Q: The target is a thioesterase domain-containing protein from Alphaproteobacteria, possibly just one domain of it. Its sequence is: MSDGFDPERFFQLARSVGHGRALGLEYQASGVDWVELALPWRSELVSLPETGIMATGAIVSLVDTCSGTAVWTRLGGFKPIVTLDLRLDYLRPAVAGETVIARCECYKLTRKVAFVRGVAHGGDEARAVAHSVATFMITDPAG

The starting nanobody, numbered sequentially along its chain, is: EVQLVESGGGLVQAGGSLRLSCVASGITIGNNMLAWYRQPPGNERDWVATIWLDETFYADSVKGRFTVSRDNAKNTLYLQMNSLEPEDTATYYCWDFNAYIWGQGTLVTVSS

Predicted structure:
Amino acid sequence: MSDGFDPERFFQLARSVGHGRALGLEYQASGVDWVELALPWRSELVSLPETGIMATGAIVSLVDTCSGTAVWTRLGGFKPIVTLDLRLDYLRPAVAGETVIARCECYKLTRKVAFVRGVAHGGDEARAVAHSVATFMITDPAG
Amino acid sequence: EVQLVESGGGLVQAGGSLRLSCVASGITIGNNMLAWYRQPPGNERDWVATIWLDETFYADSVKGRFTVSRDNAKNTLYLQMNSLEPEDTATYYCWDFNAYIWGQGTLVTVSS
Repeated sequence: MSDGFDPERFFQLARSVGHGRALGLEYQASGVDWVELALPWRSELVSLPETGIMATGAIVSLVDTCSGTAVWTRLGGFKPIVTLDLRLDYLRPAVAGETVIARCECYKLTRKVAFVRGVAHGGDEARAVAHSVATFMITDPAG
Repeated sequence: EVQLVESGGGLVQAGGSLRLSCVASGITIGNNMLAWYRQPPGNERDWVATIWLDETFYADSVKGRFTVSRDNAKNTLYLQMNSLEPEDTATYYCWDFNAYIWGQGTLVTVSS
């Protein structure tokens, strides 16, 4: 099998630098067109200390990263991409101590646009924290 | 001004080798995620190879034949291309994922 884009290797590196280190995203699993990442609960990621509820921005970052790497996984490589749209439908808060897992699937790929759907949950998809849809532009240089 | 400048392209016979360079100015490429792409005549730009930190990633079509590397002291990204095939004919571009910039490209022609 080709090892073009390998999400496990990518996230091992990402944890060592920048935004990936700050959030602590952990690779869980992947397939031909999907990626699963975990965001362990940490007090630094909460919106209000007294509730322990994870900040929505952390969940957005988890889902955006998971969605973008699902696109690279389906492409088998590192095409330059940019998020065109990302919408999350929040169903419940992610509570104190709950690791949030996102599973994102690139379900349609055209020449210029990738379409991704996802779910964020705490270990049980039937009790989802959020559902997501995203679109990515596959960028081409203009000049 | 921030620039990436590719060089080292040319005409080569099938089975031959070339080494491409991409020199950065106005930025330090250090730990940036960097890549080579190629655009065959009349086609879309395709990913070739990525280097990030000490790890490298390759498109299936070039794995085992191409090697991406960098020299931080020279602020330069390299692509060593061996066992070239006519299908490798393309304009090759470097890309910096952190700075979001392209070079202007260098043409590689592989004759059969």

A: All structures and binding changes here are computed predictions, and none is confirmed by measurement.

Q: What does T56E do in the nanobody's CDR2?

A: It is predicted to be tolerated. Thr56 hydrogen-bonds through its backbone to the target's Arg9, and Glu56 does the same. A backbone bond asks little of the side chain, which may be why nothing changes. The starting design remains the template.

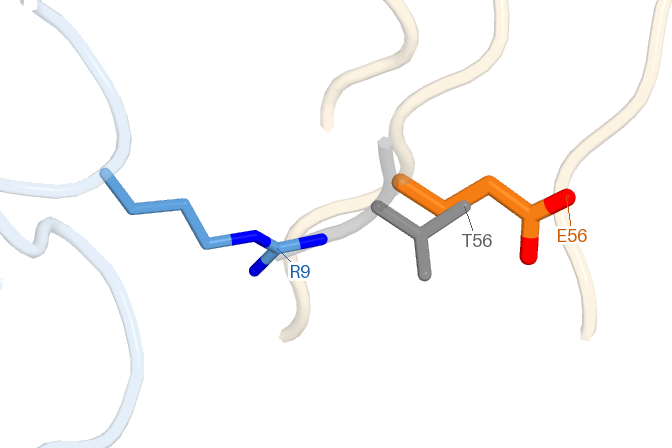
T56E near the target's Arg9, with the old side chain in gray, the new one in orange and target residues in blue. In every panel, a dashed line is a polar contact in that particular model; the text follows the consensus of the predictions, so the two can differ.

Q: And F57Y, at the next position?

A: That is a predicted loss. The nanobody's Phe57 lies against the target's Arg9, Leu13 and Phe78. The tyrosine variant cannot be placed with confidence, so its contacts are unknown, though a hydroxyl may be unwelcome in these largely nonpolar surroundings. Phe57 stays.

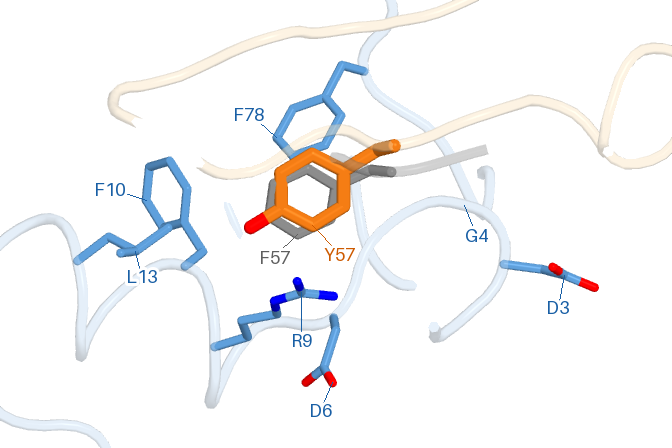
F57Y with the target's Arg9, Phe10, Leu13 and Phe78.

Q: How does W52L, also in CDR2, fare?

A: It is predicted to boost binding. Trp52 spreads over the target's Phe10, Leu13, Ala14 and Val17, whereas Leu52 touches only Phe10. Some nearby contacts go, including Thr56's backbone bond. Farther away, the nanobody's Arg45 gains a hydrogen bond to the backbone of the target's Thr139, while its Tyr93 and Trp95 reach the target's Pro141 and Val82. The smaller side chain may let the whole nanobody settle better. This variant becomes the template.

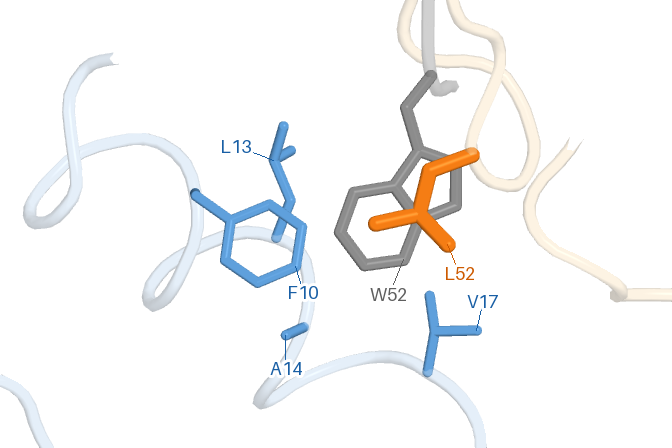
W52L beside the target's Phe10, Leu13, Ala14 and Val17.

Q: What about F97I in CDR3?

A: The predicted loss is large. The nanobody's Phe97 rests on Trp72, in a helix of the target, and with isoleucine there is no reliable model of the complex. A shorter, branched side chain probably cannot replace a flat ring against tryptophan. The template keeps Phe97.

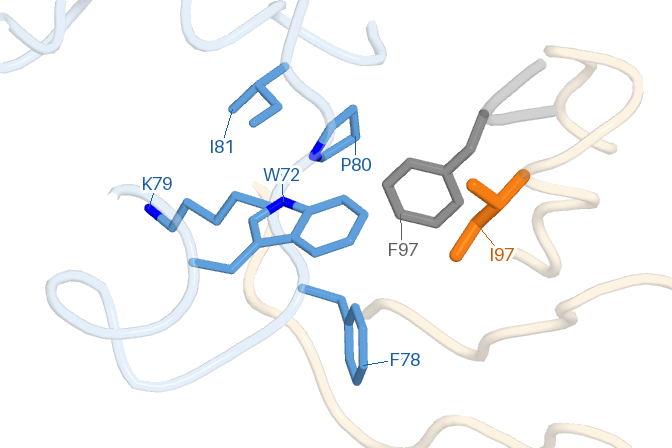
F97I with the target's Trp72, Phe78 and Pro80.

Q: What happens with Y100M, further along CDR3?

A: It is predicted to be very damaging. Tyr100 and Met100 both contact Val82, on a strand of the target. Elsewhere, the nanobody's Leu52 reaches the target's Ala14, and its Asp60 comes near the similarly charged Asp3 of the target. These changes do not clearly explain the drop, although a flexible chain may cover valine less well than a ring. Tyr100 stays.

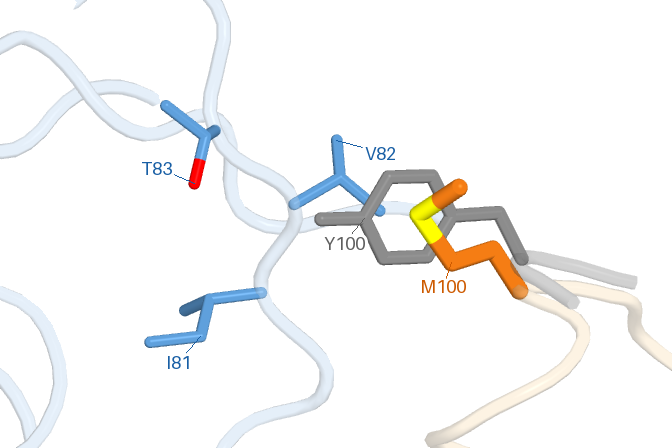
Y100M next to the target's Ile81, Val82 and Thr83.

Q: And Y100F?

A: This is expected to be a weaker binder than the template, though by less than the methionine variant. Phe100 still meets the target's Val82, so the contacts give no obvious cause. Together, the two mutations suggest that both ring and hydroxyl contribute, and tyrosine is retained.

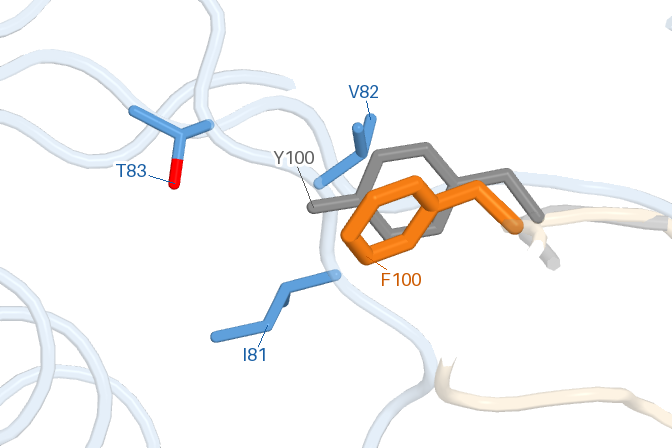
Y100F against the target's Ile81, Val82 and Thr83.

Q: How does F57Y behave with Leu52 in place?

A: It is predicted to diminish binding sharply. In this template Phe57 sits against the target's Leu13 and Phe78, and the tyrosine variant's placement is again too uncertain to interpret. Shrinking residue 52 does not appear to make the hydroxyl acceptable, and the template is unchanged.

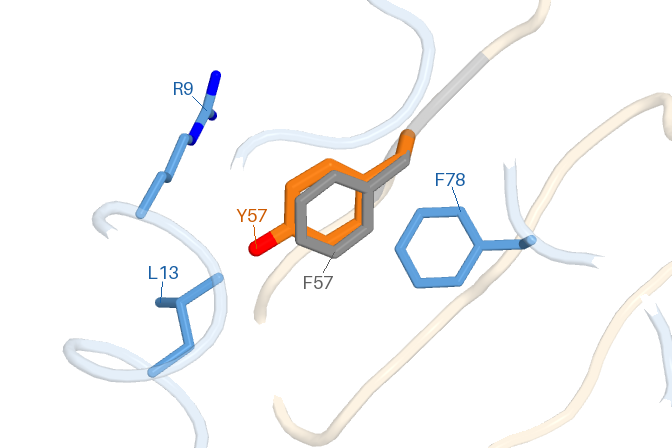
F57Y laid onto the earlier design's pose, with the target's Arg9, Leu13 and Phe78.

Q: What does F97M do?

A: It brings a large predicted loss. As with isoleucine, no dependable pose emerges to compare with Phe97's contact on the target's Trp72. Methionine is hydrophobic and adaptable, so the position seems to need aromatic shape as well as nonpolar bulk. Phe97 remains.

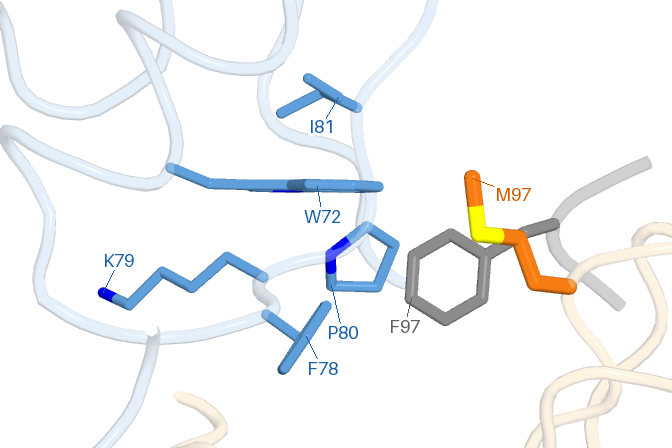
F97M near the target's Trp72, Phe78 and Pro80.

Q: Back in CDR2, what about E55W?

A: It is expected to be a much weaker binder. Glu55 forms a salt bridge with the target's Arg9 in the starting design, but in this template it only leans on the target's Leu13. How the tryptophan variant docks is unclear; its large ring may crowd the helix. The mutation is not kept.

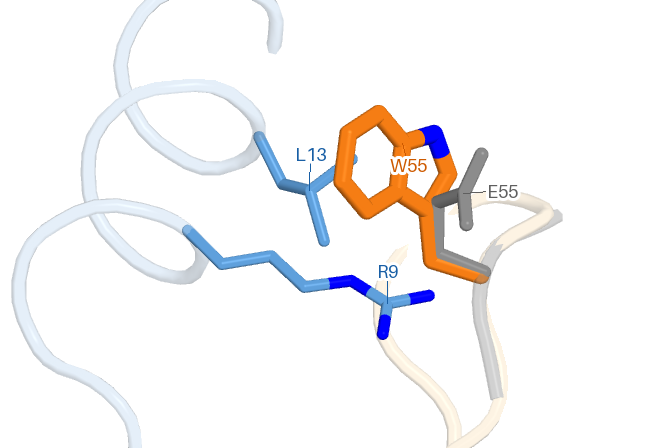
E55W laid onto the earlier design's pose, with the target's Arg9 and Leu13.

Q: How does W95F in CDR3 turn out?

A: It is predicted to diminish binding. Trp95 spans the target's Pro80, Val82 and Thr139, while Phe95 retains only Pro80, and the pose shifts. The nanobody's Trp47 gains contact with the target's Gly77, and its Leu52 and Leu53 with Leu13. However, its Arg45 loses both the hydrogen bond to the target's Thr139 and a salt bridge with Asp140. The larger ring seems to anchor this side of the interface, and Trp95 stays.

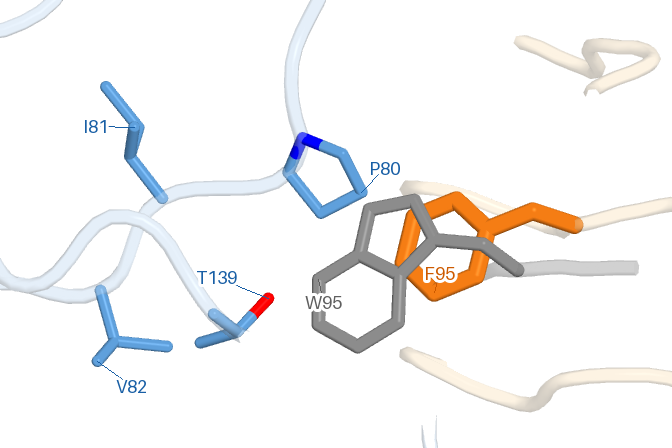
W95F with the target's Pro80, Val82 and Thr139.

Q: What is the outcome of E55G?

A: It is predicted to be strongly advantageous. Glu55 presses on the target's Leu13, which Gly55 hardly grazes. The nanobody's Leu52 reaches the target's Ala14 and its Asp60 nears the target's Asp3, but both also happen with Y100M, so they are unlikely to be the explanation. Glycine may relieve crowding, remove a charge from beside leucine, or let the loop turn more easily. This variant is now the template.

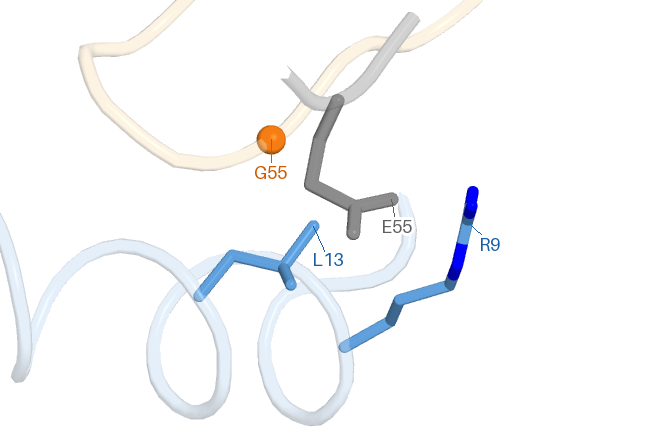
E55G beside the target's Arg9 and Leu13.

Q: What does F57R do on that template?

A: The prediction is a large loss. Phe57 now nestles among the target's Arg9, Phe10, Leu13 and Phe78. Arg57 keeps Leu13 and Phe78 but loses Phe10 and brings its positive charge close to Arg9. The nanobody's Asp60 also loses a backbone hydrogen bond to the target's Asp3. Repulsion and poorer packing are the likely causes, and Phe57 is kept.

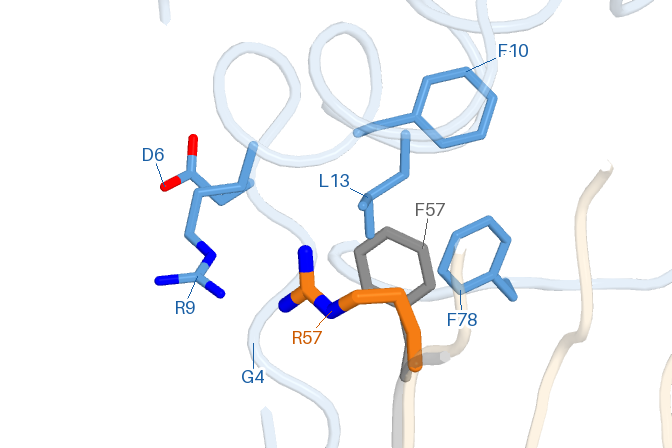
F57R among the target's Arg9, Phe10, Leu13 and Phe78.

Q: And L52A?

A: That is predicted to be highly damaging. Leu52 covers the target's Phe10, Leu13 and Ala14, but alanine reaches only Leu13. Contacts rearrange elsewhere: the nanobody's Met33 picks up the target's Val17, for instance, while its Thr50 leaves Phe78 and its Trp95 leaves Thr139. With tryptophan apparently too large and alanine too small, the template keeps leucine.

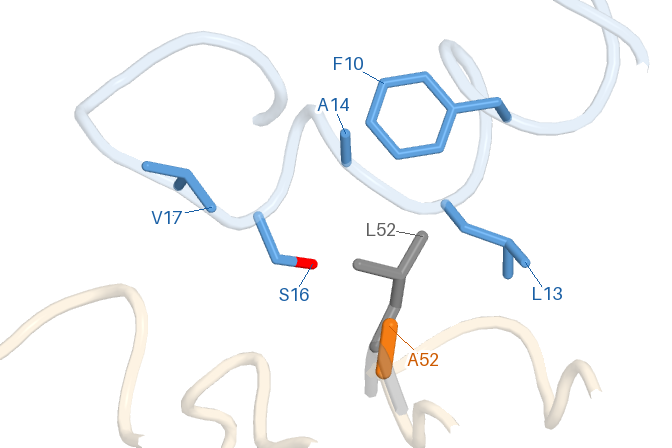
L52A facing the target's Phe10, Leu13, Ala14 and Val17.

Q: How does D54R in CDR2 compare?

A: It is predicted to be tolerated. Asp54 hydrogen-bonds to the target's Ser16 and lies against both that residue and Val17. Arg54 merely brushes the target's Leu13 and Ser16. Reversing the charge and losing the bond cost little, suggesting a peripheral position. The template does not change.

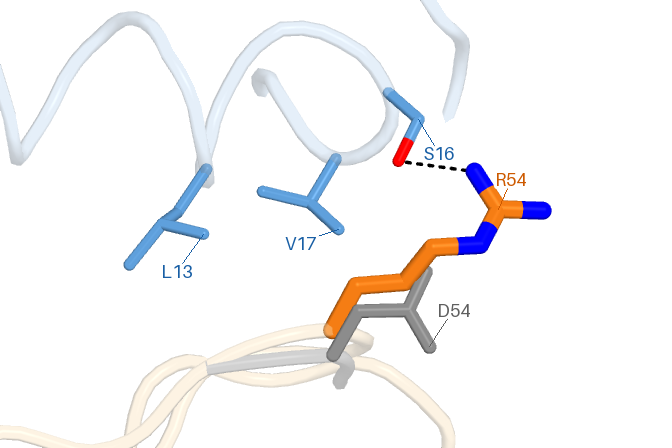
D54R near the target's Leu13, Ser16 and Val17.

Q: What about G55N?

A: It is a predicted loss. Asn55 restores the contact with the target's Leu13 that glycine largely avoids. Glutamate, tryptophan and now uncharged asparagine all fare worse than glycine, which points to space or backbone freedom more than to charge alone. Gly55 stays.

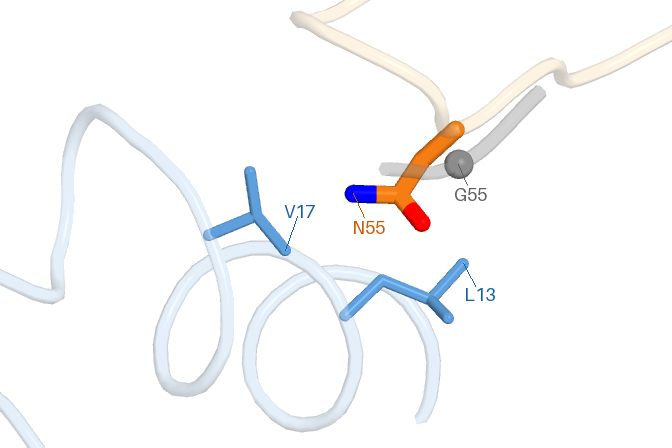
G55N with the target's Leu13 and Val17.

Q: What does D54H change?

A: Predicted binding is about the same. His54 keeps the contact with the target's Val17 but gives up Asp54's hydrogen bond to Ser16. Water may readily replace such a bond at the edge of an interface. Asp54 remains in the template.

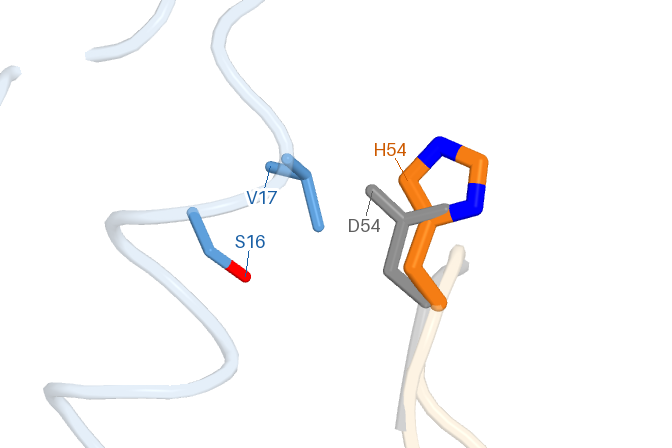
D54H beside the target's Ser16 and Val17.

Q: And D54N?

A: It is also predicted to be neutral. Asn54 only skims the target's Leu13, Ser16 and Val17, without Asp54's hydrogen bond, while the nanobody's Thr56 regains its backbone bond to the target's Arg9. Position 54 appears permissive, and the mutation is not carried forward.

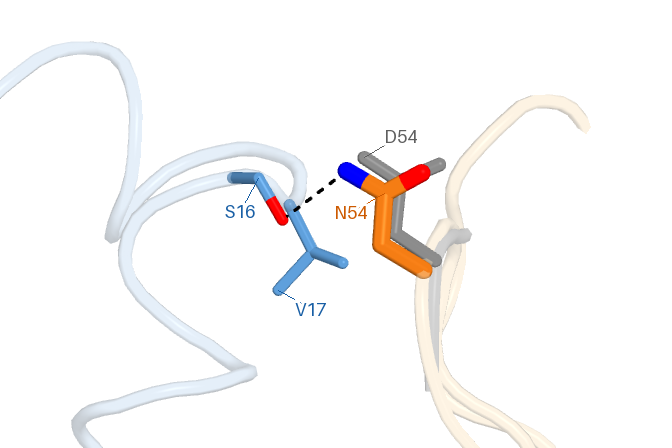
D54N next to the target's Ser16 and Val17.

Q: How does F57Y fare alongside both Leu52 and Gly55?

A: It is expected to be a far weaker binder. Tyr57 keeps Phe57's contacts with the target's Arg9, Phe10, Leu13 and Phe78, and adds hydrogen bonds to the backbone of Arg9 and Phe10. The nanobody's Tyr37 also gains packing against the target's Phe78. Across the interface, however, its Trp95 and Trp102 lose the target's Thr139, and its Tyr100 loses a hydrogen bond to the backbone of Thr83. Accommodating the hydroxyl may pull the nanobody away from these partners. Phe57 stays.

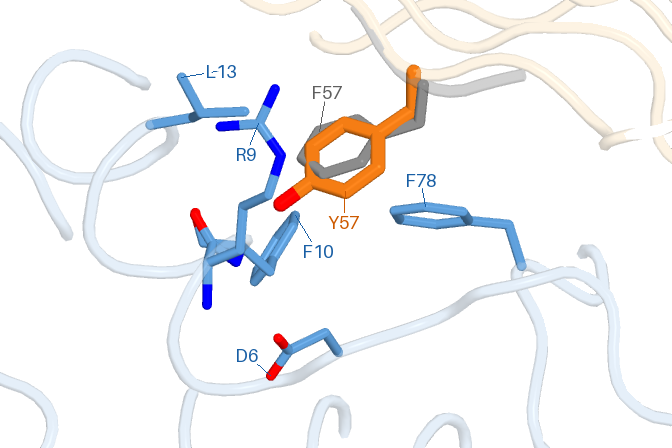
F57Y with the target's Asp6, Arg9, Phe10, Leu13 and Phe78.

Q: Which design is best overall?

A: The template carrying W52L and E55G, which is predicted to bind far more strongly than the starting nanobody. Its sequence is: EVQLVESGGGLVQAGGSLRLSCVASGITIGNNMLAWYRQPPGNERDWVATILLDGTFYADSVKGRFTVSRDNAKNTLYLQMNSLEPEDTATYYCWDFNAYIWGQGTLVTVSS

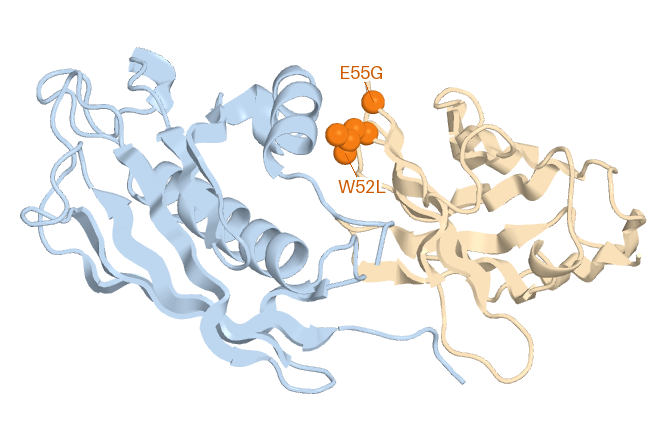
The whole final complex, with the target in pale blue, the nanobody in pale orange and side chains that differ from the start as orange spheres.

Q: What does this target want from a binder?

A: Against the target's helix bearing Phe10 and Leu13, the predictions favor a close nonpolar fit: medium-sized leucine at nanobody position 52, phenylalanine at 57 and glycine at 55. Nanobody positions 54 and 56 accept the substitutions tried.

In CDR3 they favor aromatics: Phe97 on the target's Trp72, Trp95 across Pro80, Val82 and Thr139, and Tyr100 on Val82, with a hydrogen bond to the backbone of Thr83. The framework also takes part, though no mutation tests it. The nanobody's Tyr37 and Trp47 meet the target's Phe78, and its Arg45 and Trp102 engage the loop from Thr139 to Pro141.

The predictions disfavor a hydroxyl or positive charge at nanobody position 57, a side chain at 55, a very large or very small residue at 52, a smaller ring at 95, nonaromatic replacements at 97 or 100, and removal of Tyr100's hydroxyl.